The site on the YCII-related domain-containing protein from Actinomycetes posed a mixed chemical problem: an antibody Fv had to complement helices bearing charged, polar and aromatic side chains alongside strands with many hydrophobic ones. All structures and binding effects described here were computed rather than measured.

Target sequence: MKYLLTINMHQGLWDGLSEEEHNSVYAAHERFLAATTESGEFICTKAFDSPAASHTVRIREDATEVATGLASDSETFLCGYYLVECASIDRAIELAALVPEARHTAVEVRPIIHEQGKE

Starting Fv: VH: EVQLLESGGGLVQPGGSLRLSCAASGFRRDLLGAAWVRQAPGKGLEWVSRIYTTADLTHYADSVKGRFTISRDNSKNTLYLQMNSLRAEDTAVYYCAGLDRKLQKIFAFAPLDYFSHWGQGTLVTVSS VL: DIQMTQSPSSLSASVGDRVTITCRASQSIYDLLAWYQQKPGKAPKLLIYKASTLHTGVPSRFSGSGSGTEFSLTISGLQPDDFATYYCQQANNVPPTFGQGTKVEIK

Folding the sequences together gives this model.
Amino acid sequence: MKYLLTINMHQGLWDGLSEEEHNSVYAAHERFLAATTESGEFICTKAFDSPAASHTVRIREDATEVATGLASDSETFLCGYYLVECASIDRAIELAALVPEARHTAVEVRPIIHEQGKE
Amino acid sequence: EVQLLESGGGLVQPGGSLRLSCAASGFRRDLLGAAWVRQAPGKGLEWVSRIYTTADLTHYADSVKGRFTISRDNSKNTLYLQMNSLRAEDTAVYYCAGLDRKLQKIFAFAPLDYFSHWGQGTLVTVSS
Amino acid sequence: DIQMTQSPSSLSASVGDRVTITCRASQSIYDLLAWYQQKPGKAPKLLIYKASTLHTGVPSRFSGSGSGTEFSLTISGLQPDDFATYYCQQANNVPPTFGQGTKVEIK
């Protein structure tokens, strides 16, 4: 079964972390990658550019509207993800708990029910 | 200001061992990690190994796995490369390189390997 | 591993010329690319990171561009001091990998 582990961040929270805390986040991501690569559970990861580099597109009254930024006004935003393949949702939750953003913000475990295209 | 200075290079026979050192002023304050990058005579650059300044997490090129060990002593601001079971193809200038904290621009992910600081290099020759 | 291919292997140019070196990645590396200059007998020097960001102290005649799989380094108004070999390096994946180098020679 494949699961998307969404990594969420809050800009103010991130900026408020000490240098030691930033380093701990970086090191925890590297440990996660090493462990899941060794177990064969890791498929891929993506990191997104900042919200300011994003664009939201809407069609309203037959007109295309393009706004800089994300669709949600939430203080937390998706900054990246891990795609994993593991035996169960319980295992996926265990993996999500190793992602350091689970301590600072949140990691969502999203079951994949359909996929198409190249990996 | 970060300054890197390698030492310990020399001539060694195949199968021998050698330990390289890199004195790294400003190591813990300004760098997220440090690496060894080598260059065989007349050839290009090859990454060898990396270690973080605040964690004992190490990575190795496939060509050196099991033979080389990277380590650090934060109290001495020194990086080491223990090279065992040396082969002729390990002959190269070995550079110590630093990963500047200020060049990291990705939220919450592993550091990017931009080698912002380099030592002068130390020559290792593996010859019968 | 991501393979990095530079073109050309070498070039000759005159002082004042504009030269362009290209680098191609075997898969997308987004903008996670660095350029280095290395003079004979010296350590490499970081010129550019994140494809187009000039490292501190690098002259403005150096510029970088590209994203995805294709990148270029341009030297506008070549100086005698720019005699060197230039390397690209991807920073997207471990292991970081370098191009084979481009030697720039003055006519």
């Amino acid at each position: 079964m494949k699961y998307l582990l969404t990594i969420n961040m809050h800009q103010g929270l991130w900026d408020g972390l000490s240098e030691e805390e930033h380093n701990s986040v970086y090191a925890a991501h590297e440990r996660f990658l090493a462990a899941t690569t060794e177990s064969g559970e890791f498929i891929c990861t993506k990191a997104f550019d900042s919200p300011a580099a994003s664009h939201t597109v809407r069609i309203r009254e037959d007109a295309t509207e393009v706004a800089t930024g994300l669709a949600s006004d939430s203080e937390t935003f998706l900054c990246g993800y891990y795609l994993v393949e593991c035996a169960s949702i319980d295992r996926a939750i265990e993996l999500a708990a190793l992602v350091p953003e689970a301590r600072h913000t949140a990691v969502e475990v999203r079951p994949i029910i359909h996929e198409q295209g190249k990996e | 200001e970060v300054q890197l200075l390698e030492s310990g290079g020399g001539l060694v026979q195949p199968g021998g061992s050698l330990r390289l050192s890199c004195a790294a002023s400003g190591f813990r304050r300004d760098l997220l990690g440090a690496a060894w990058v080598r260059q065989a005579p007349g050839k290009g650059l090859e990454w060898v190994s990396r270690i973080y300044t605040t964690a004992d997490l190490t990575h190795y090129a496939d060509s050196v796995k099991g033979r080389f060990t990277i380590s650090r002593d934060n109290s001495k601001n020194t990086l080491y490369l223990q090279m065992n079971s040396l082969r002729a193809e390990d002959t190269a200038v070995y550079y110590c390189a630093g990963l500047d904290r200020k060049l990291q621009k990705i939220f919450a992910f592993a550091p990017l390997d931009y080698f912002s600081h380099w030592g002068q290099g130390t020559l290792v020759t593996v010859s019968s | 591993d991501i393979q990095m291919t530079q073109s050309p292997s070498s070039l000759s140019a005159s002082v004042g010329d504009r030269v362009t070196i290209t680098c191609r990645a075997s898969q997308s590396i987004y903008d996670l690319l660095a350029w280095y200059q290395q003079k004979p007998g010296k350590a490499p020097k970081l010129l550019i990171y994140k494809a187009s960001t000039l490292h501190t102290g690098v002259p403005s005649r150096f510029s970088g561009s590209g994203s995805g799989t294709e990148f270029s380094l341009t030297i506008s108004g070549l100086q005698p001091d720019d005699f060197a070999t230039y390397y690209c390096q991807q920073a997207n994946n471990v292991p970081p990998t370098f191009g084979q180098g481009t030697k720039v020679e003055i006519k």

Heavy- and light-chain residues carry the prefixes H: and L:, and target residues carry none. Numbering is sequential along each chain.

In the starting model, H:R50, H:Y52, H:L57 and H:H59 of CDR-H2 gathered around target E30. In CDR-H3, H:R101 reached E19 and N23, H:P111 lay against Y26, and H:F107 and H:F109 extended to the strands. Each round modified the best design so far, termed the template.

In round 1, H:F107P, H:A108V and H:F109P greatly weakened predicted binding. H:F107 had rested against Q11, W14, S50, F77 and C79, and H:F109 against I7, A47 and G80, while H:A108 only grazed Y26. The variant could not be placed reliably. The prolines removed aromatic surface and may have distorted CDR-H3, and the starting design was kept.

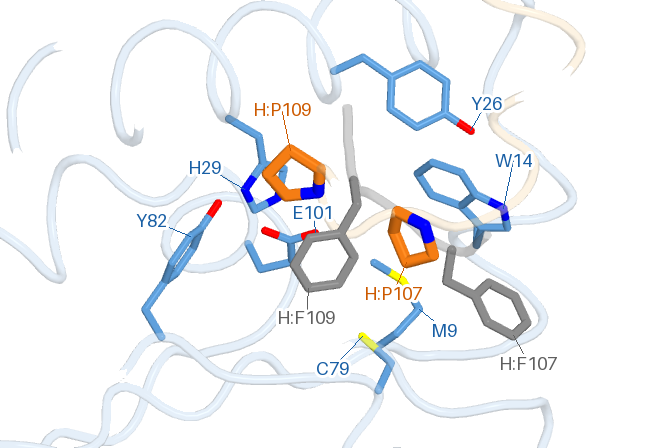
H:F107P and H:F109P near W14, Y26 and C79, with old side chains in gray, new ones in orange and target residues in blue. These views use one predicted model apiece and draw its polar contacts as dashes; the text counts only contacts that most of the models share.

Round 2 compared H:L32S plus L:Y30W with the template, and the prediction was far worse. H:L32 in CDR-H1 had leaned on Y26, whereas L:Y30 in CDR-L1 scarcely reached K46. Serine offers an aromatic ring little nonpolar surface, and tryptophan adds bulk, but without a dependable model of the complex neither could be singled out.

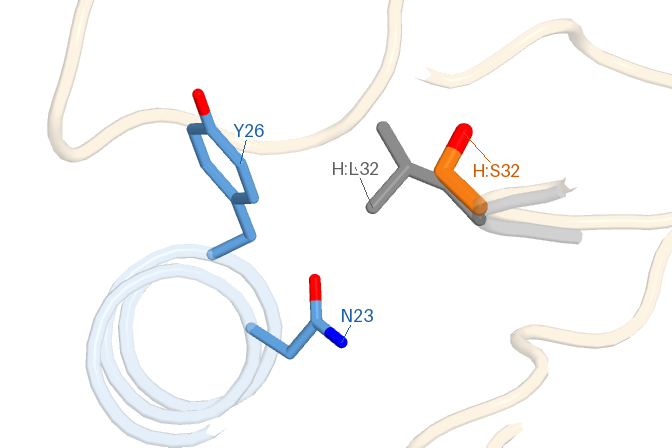
H:L32S beside N23 and Y26, with the variant laid onto the template's pose.

Computed for H:A110D with L:Y30V in round 3 was much weaker binding. H:A110 in CDR-H3 had lightly touched Y26 and E30, so an aspartate there may have been repelled by the glutamate. The variant's placement was uncertain, however, and the valine, replacing a marginal contact with K46, may also have contributed.

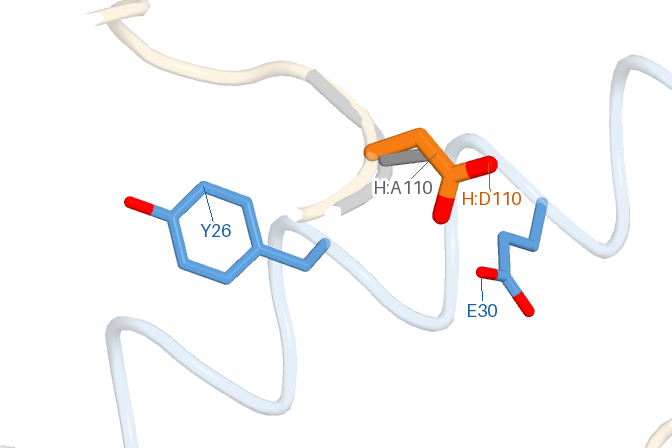
H:A110D near target Y26 and E30.

When H:L32A, H:T54V and H:L57E were made in round 4, predicted binding went down. Alanine shortened the side chain that had met Y26, valine removed a hydroxyl near E20 and N23, and glutamate replaced a leucine lying against E30 and R31. No trustworthy pose emerged, so lost packing and repulsion from E30 remained only possible causes.

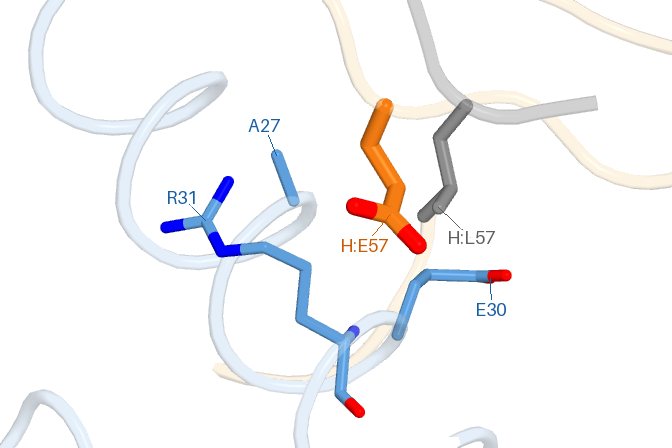
H:L57E with target A27, E30 and R31.

In round 5, H:L57I and H:F109Y weakened modelled binding. Isoleucine moved a branch closer to the backbone beside E30 and R31, and tyrosine added a hydroxyl to the ring that had contacted I7, A47 and G80. Burying a hydroxyl among such nonpolar residues could be costly, although the new contacts could not be established. The starting design remained the template.

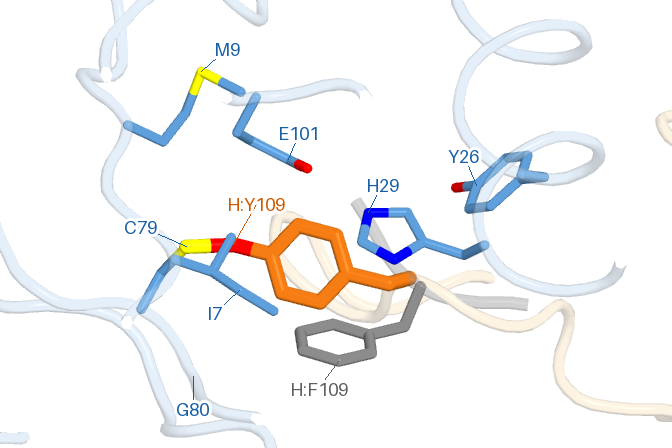
H:F109Y among I7, M9, H29 and G80.

Set against that template, H:A110F plus L:N93Q in round 6 was predicted to be far better. Where alanine had merely brushed Y26 and E30, H:F110 packed against H29, E30 and L33. Position L:93 in CDR-L3 made no persistent target contact before or after. The gain therefore probably came from the ring filling unused space along the helix, although it was not tested alone. Both substitutions were carried forward.

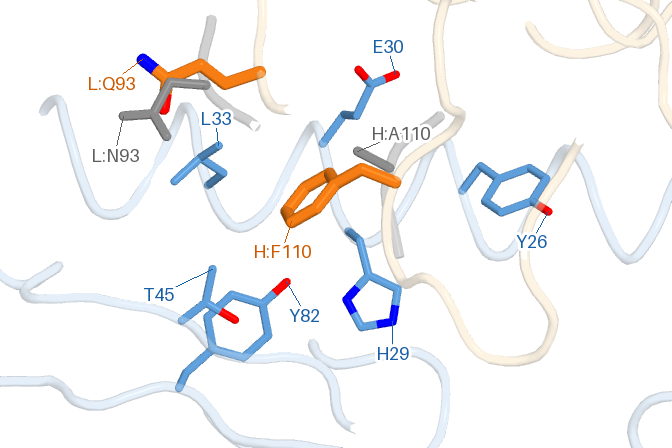
H:A110F and L:N93Q, shown with target H29, E30 and L33.

For H:Y52F with H:R101K in round 7, the computation gave weaker binding. H:F52 still lay against Y26, A27 and E30, but lost the tyrosine's hydrogen bond to E30 and its contact with N23. H:K101 kept the salt bridge to E19 without arginine's hydrogen bonds to N23 and the E19 backbone. The bonds from H:T53 and the H:L32 backbone to N23 also disappeared, while H:L32 gained contact with Y26. Together, these conservative substitutions appeared to loosen a polar network.

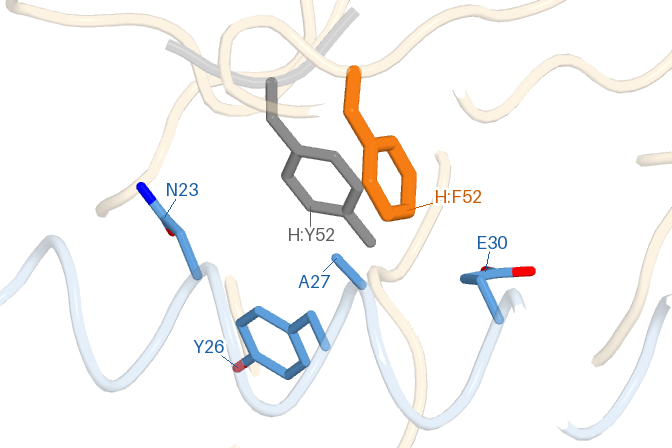
H:Y52F beside N23, Y26, A27 and E30.

With H:A55V and H:F110Y introduced in round 8, predicted binding stayed about level. H:V55 in CDR-H2 made a firmer contact with N23 than alanine had. H:Y110 retained the contacts with H29, E30 and L33, reached T45 and hydrogen-bonded to Y82. The cost of stripping water from the hydroxyl may have offset these additions, and the template was unchanged.

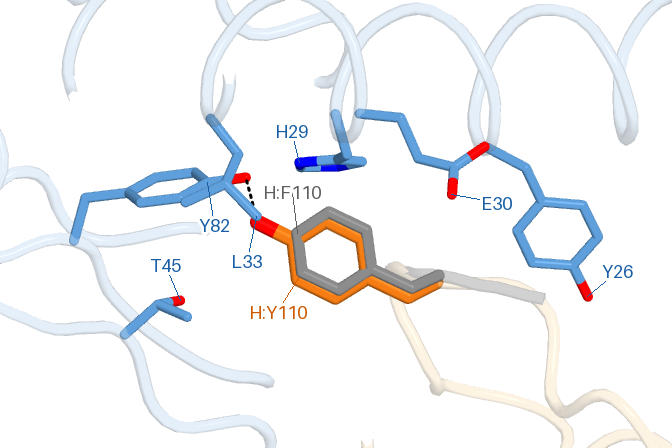
H:F110Y with H29, L33, T45 and Y82.

In round 9, H:L32Q and H:Y52M reduced predicted affinity. H:Q32 settled against Y26, but the backbone hydrogen bond from this position to N23 was lost. H:M52 only skimmed N23 and Y26, where tyrosine had covered the helix from N23 to E30 and bonded to the glutamate. H:R101 also released the E19 backbone. A flexible thioether was probably a poor replacement for a flat ring bearing a hydroxyl.

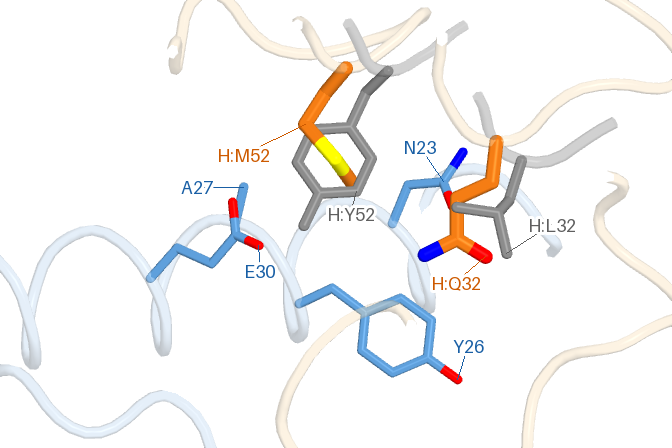
H:Y52M and H:L32Q near N23, Y26 and E30.

Relative to the template, H:T58S plus H:F109L gave better predicted binding in round 10. H:L109 kept the contacts with I7, H29 and A47 and gave up those with C79 and G80. Neither threonine nor serine at H:58 steadily touched the target, but the nearby H:D56 backbone gained a hydrogen bond to R31, while H:R101 lost its salt bridge to E19. An easier fit for leucine or an adjustment of CDR-H2 was plausible, but the contacts did not settle the cause. Both substitutions entered the template.

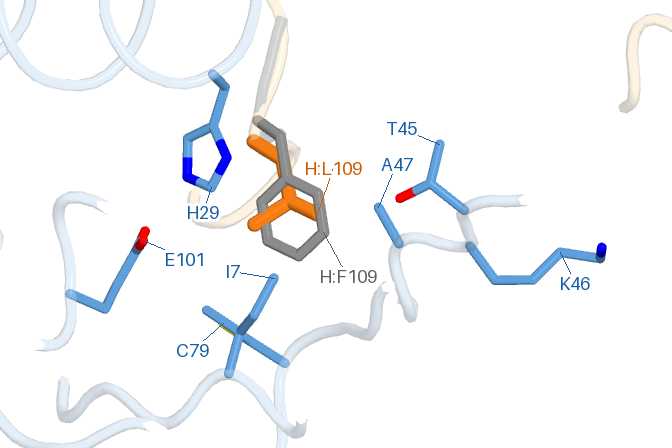
H:F109L among I7, H29, A47 and C79.

The calculation for H:F107P with H:F110A in round 11 returned much weaker binding. In the template, H:F107 had contacted M9, Q11, W14 and F77, and H:F110 had contacted H29, E30, L33, T45 and Y82. No reliable bound arrangement was found without these rings. This agreed with rounds 1 and 6 in suggesting that they served as hydrophobic anchors, though their shares were not separated.

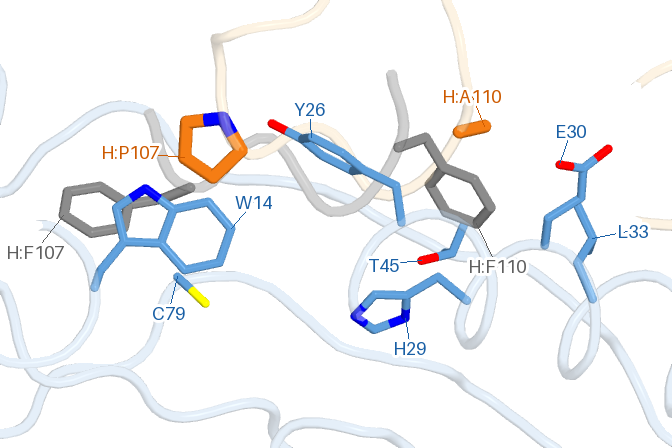
H:F107P and H:F110A with W14, H29, L33 and T45.

When H:R29M and H:T53Y were made in round 12, expected binding fell sharply. Methionine lost the arginine's faint contact with E19 from CDR-H1. H:Y53 lay against N23 and A27 in place of threonine's hydrogen bond to N23. The H:L32 backbone also let go of N23, and H:Y52 lost its packing against N23 and Y26. The larger ring may have disturbed its neighbours, and new contacts of H:R101 with H22 and H:I106 with W14 evidently did not compensate.

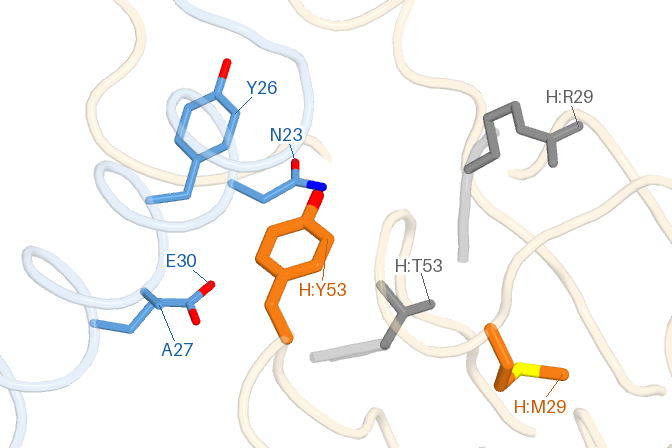
H:T53Y and H:R29M with N23, Y26 and A27, the template being laid onto the variant's pose.

In round 13, H:I106P, H:L112M and L:D31S improved predicted binding. H:I106 had made glancing contact with Q11 and W14, and proline retained only that with W14. Neither H:112 nor L:31 engaged the target consistently in either form, so the contacts did not explain the gain. Proline may have stiffened CDR-H3 beside H:F107. All three substitutions were carried forward.

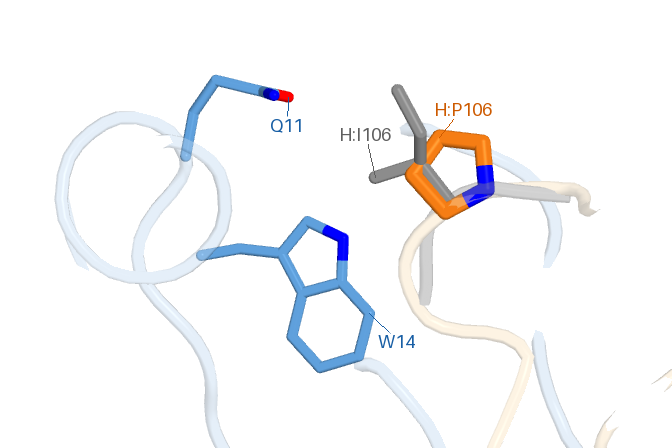
H:I106P near target Q11 and W14.

Compared with this template, H:Y52M plus H:T54Y in round 14 was predicted to be worse. H:M52 kept only a marginal contact with E30. H:Y54 took over much of the former tyrosine's role, covering N23, Y26 and A27 and hydrogen-bonding to E30, but gave up threonine's contact with E20 and bond to N23. Although H:L32 gained contact with Y26, the bonds from its backbone and H:T53 to N23 were lost, as was that from the H:D56 backbone to R31. Relocating the tyrosine apparently sacrificed the surrounding network.

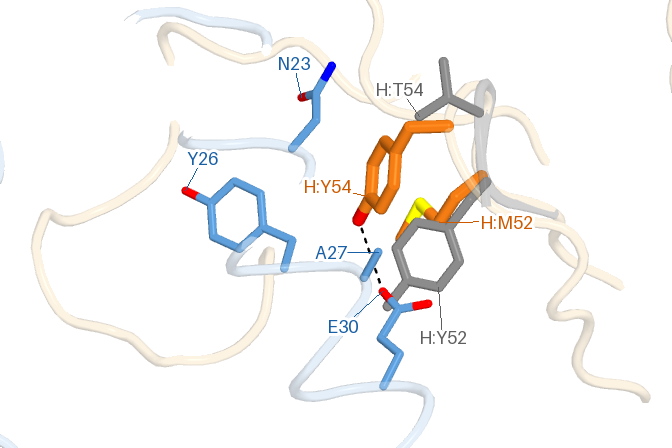
H:T54Y and H:Y52M with N23, Y26, A27 and E30, the template being laid onto the variant's pose.

The best design overall was that of round 13, which carried H:T58S, H:I106P, H:F109L, H:A110F, H:L112M, L:D31S and L:N93Q. It was predicted to bind far better than the starting Fv, and its interface was modelled with confidence.

Final Fv: VH: EVQLLESGGGLVQPGGSLRLSCAASGFRRDLLGAAWVRQAPGKGLEWVSRIYTTADLSHYADSVKGRFTISRDNSKNTLYLQMNSLRAEDTAVYYCAGLDRKLQKPFALFPMDYFSHWGQGTLVTVSS VL: DIQMTQSPSSLSASVGDRVTITCRASQSIYSLLAWYQQKPGKAPKLLIYKASTLHTGVPSRFSGSGSGTEFSLTISGLQPDDFATYYCQQANQVPPTFGQGTKVEIK

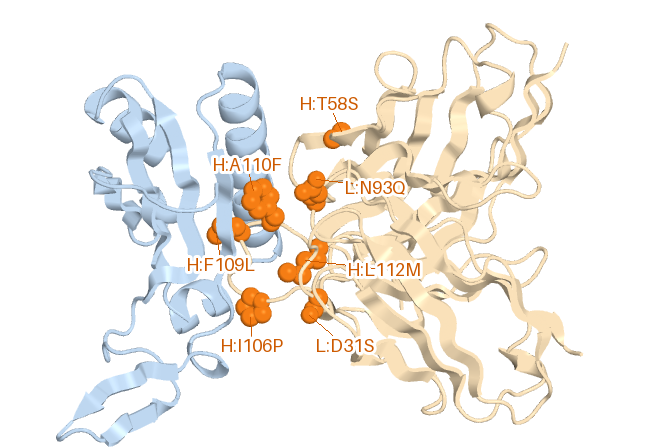
The final complex, with the target in pale blue, the binder in pale orange and side chains that differ from the start as orange spheres.

For this target, the predictions favored hydrophobic CDR-H3 anchors: phenylalanine at H:107 against M9, W14 and F77, leucine at H:109 against I7, H29 and A47, and an aromatic ring at H:110 against H29, L33 and Y82, where phenylalanine and tyrosine appeared comparable. Around E30, they favored tyrosine at H:52, supported by the H:R50 salt bridge and packing from H:L57, H:H59 and H:P111. N23 was best served by hydrogen bonds from threonines at H:53 and H:54, arginine at H:101 and the H:L32 backbone, while H:K105 paired with D49.

The disfavored variants included those with proline at H:107 or H:109, tyrosine at H:109, acidic residues near E30, bulky rings at H:53 or H:54, or replacements of H:Y52 or H:L32. Because substitutions were always made in groups, these individual preferences remained inferences. Overall, the predictions favored filling the nonpolar space reached by CDR-H3 while preserving the hydrogen bonds to N23 and E30.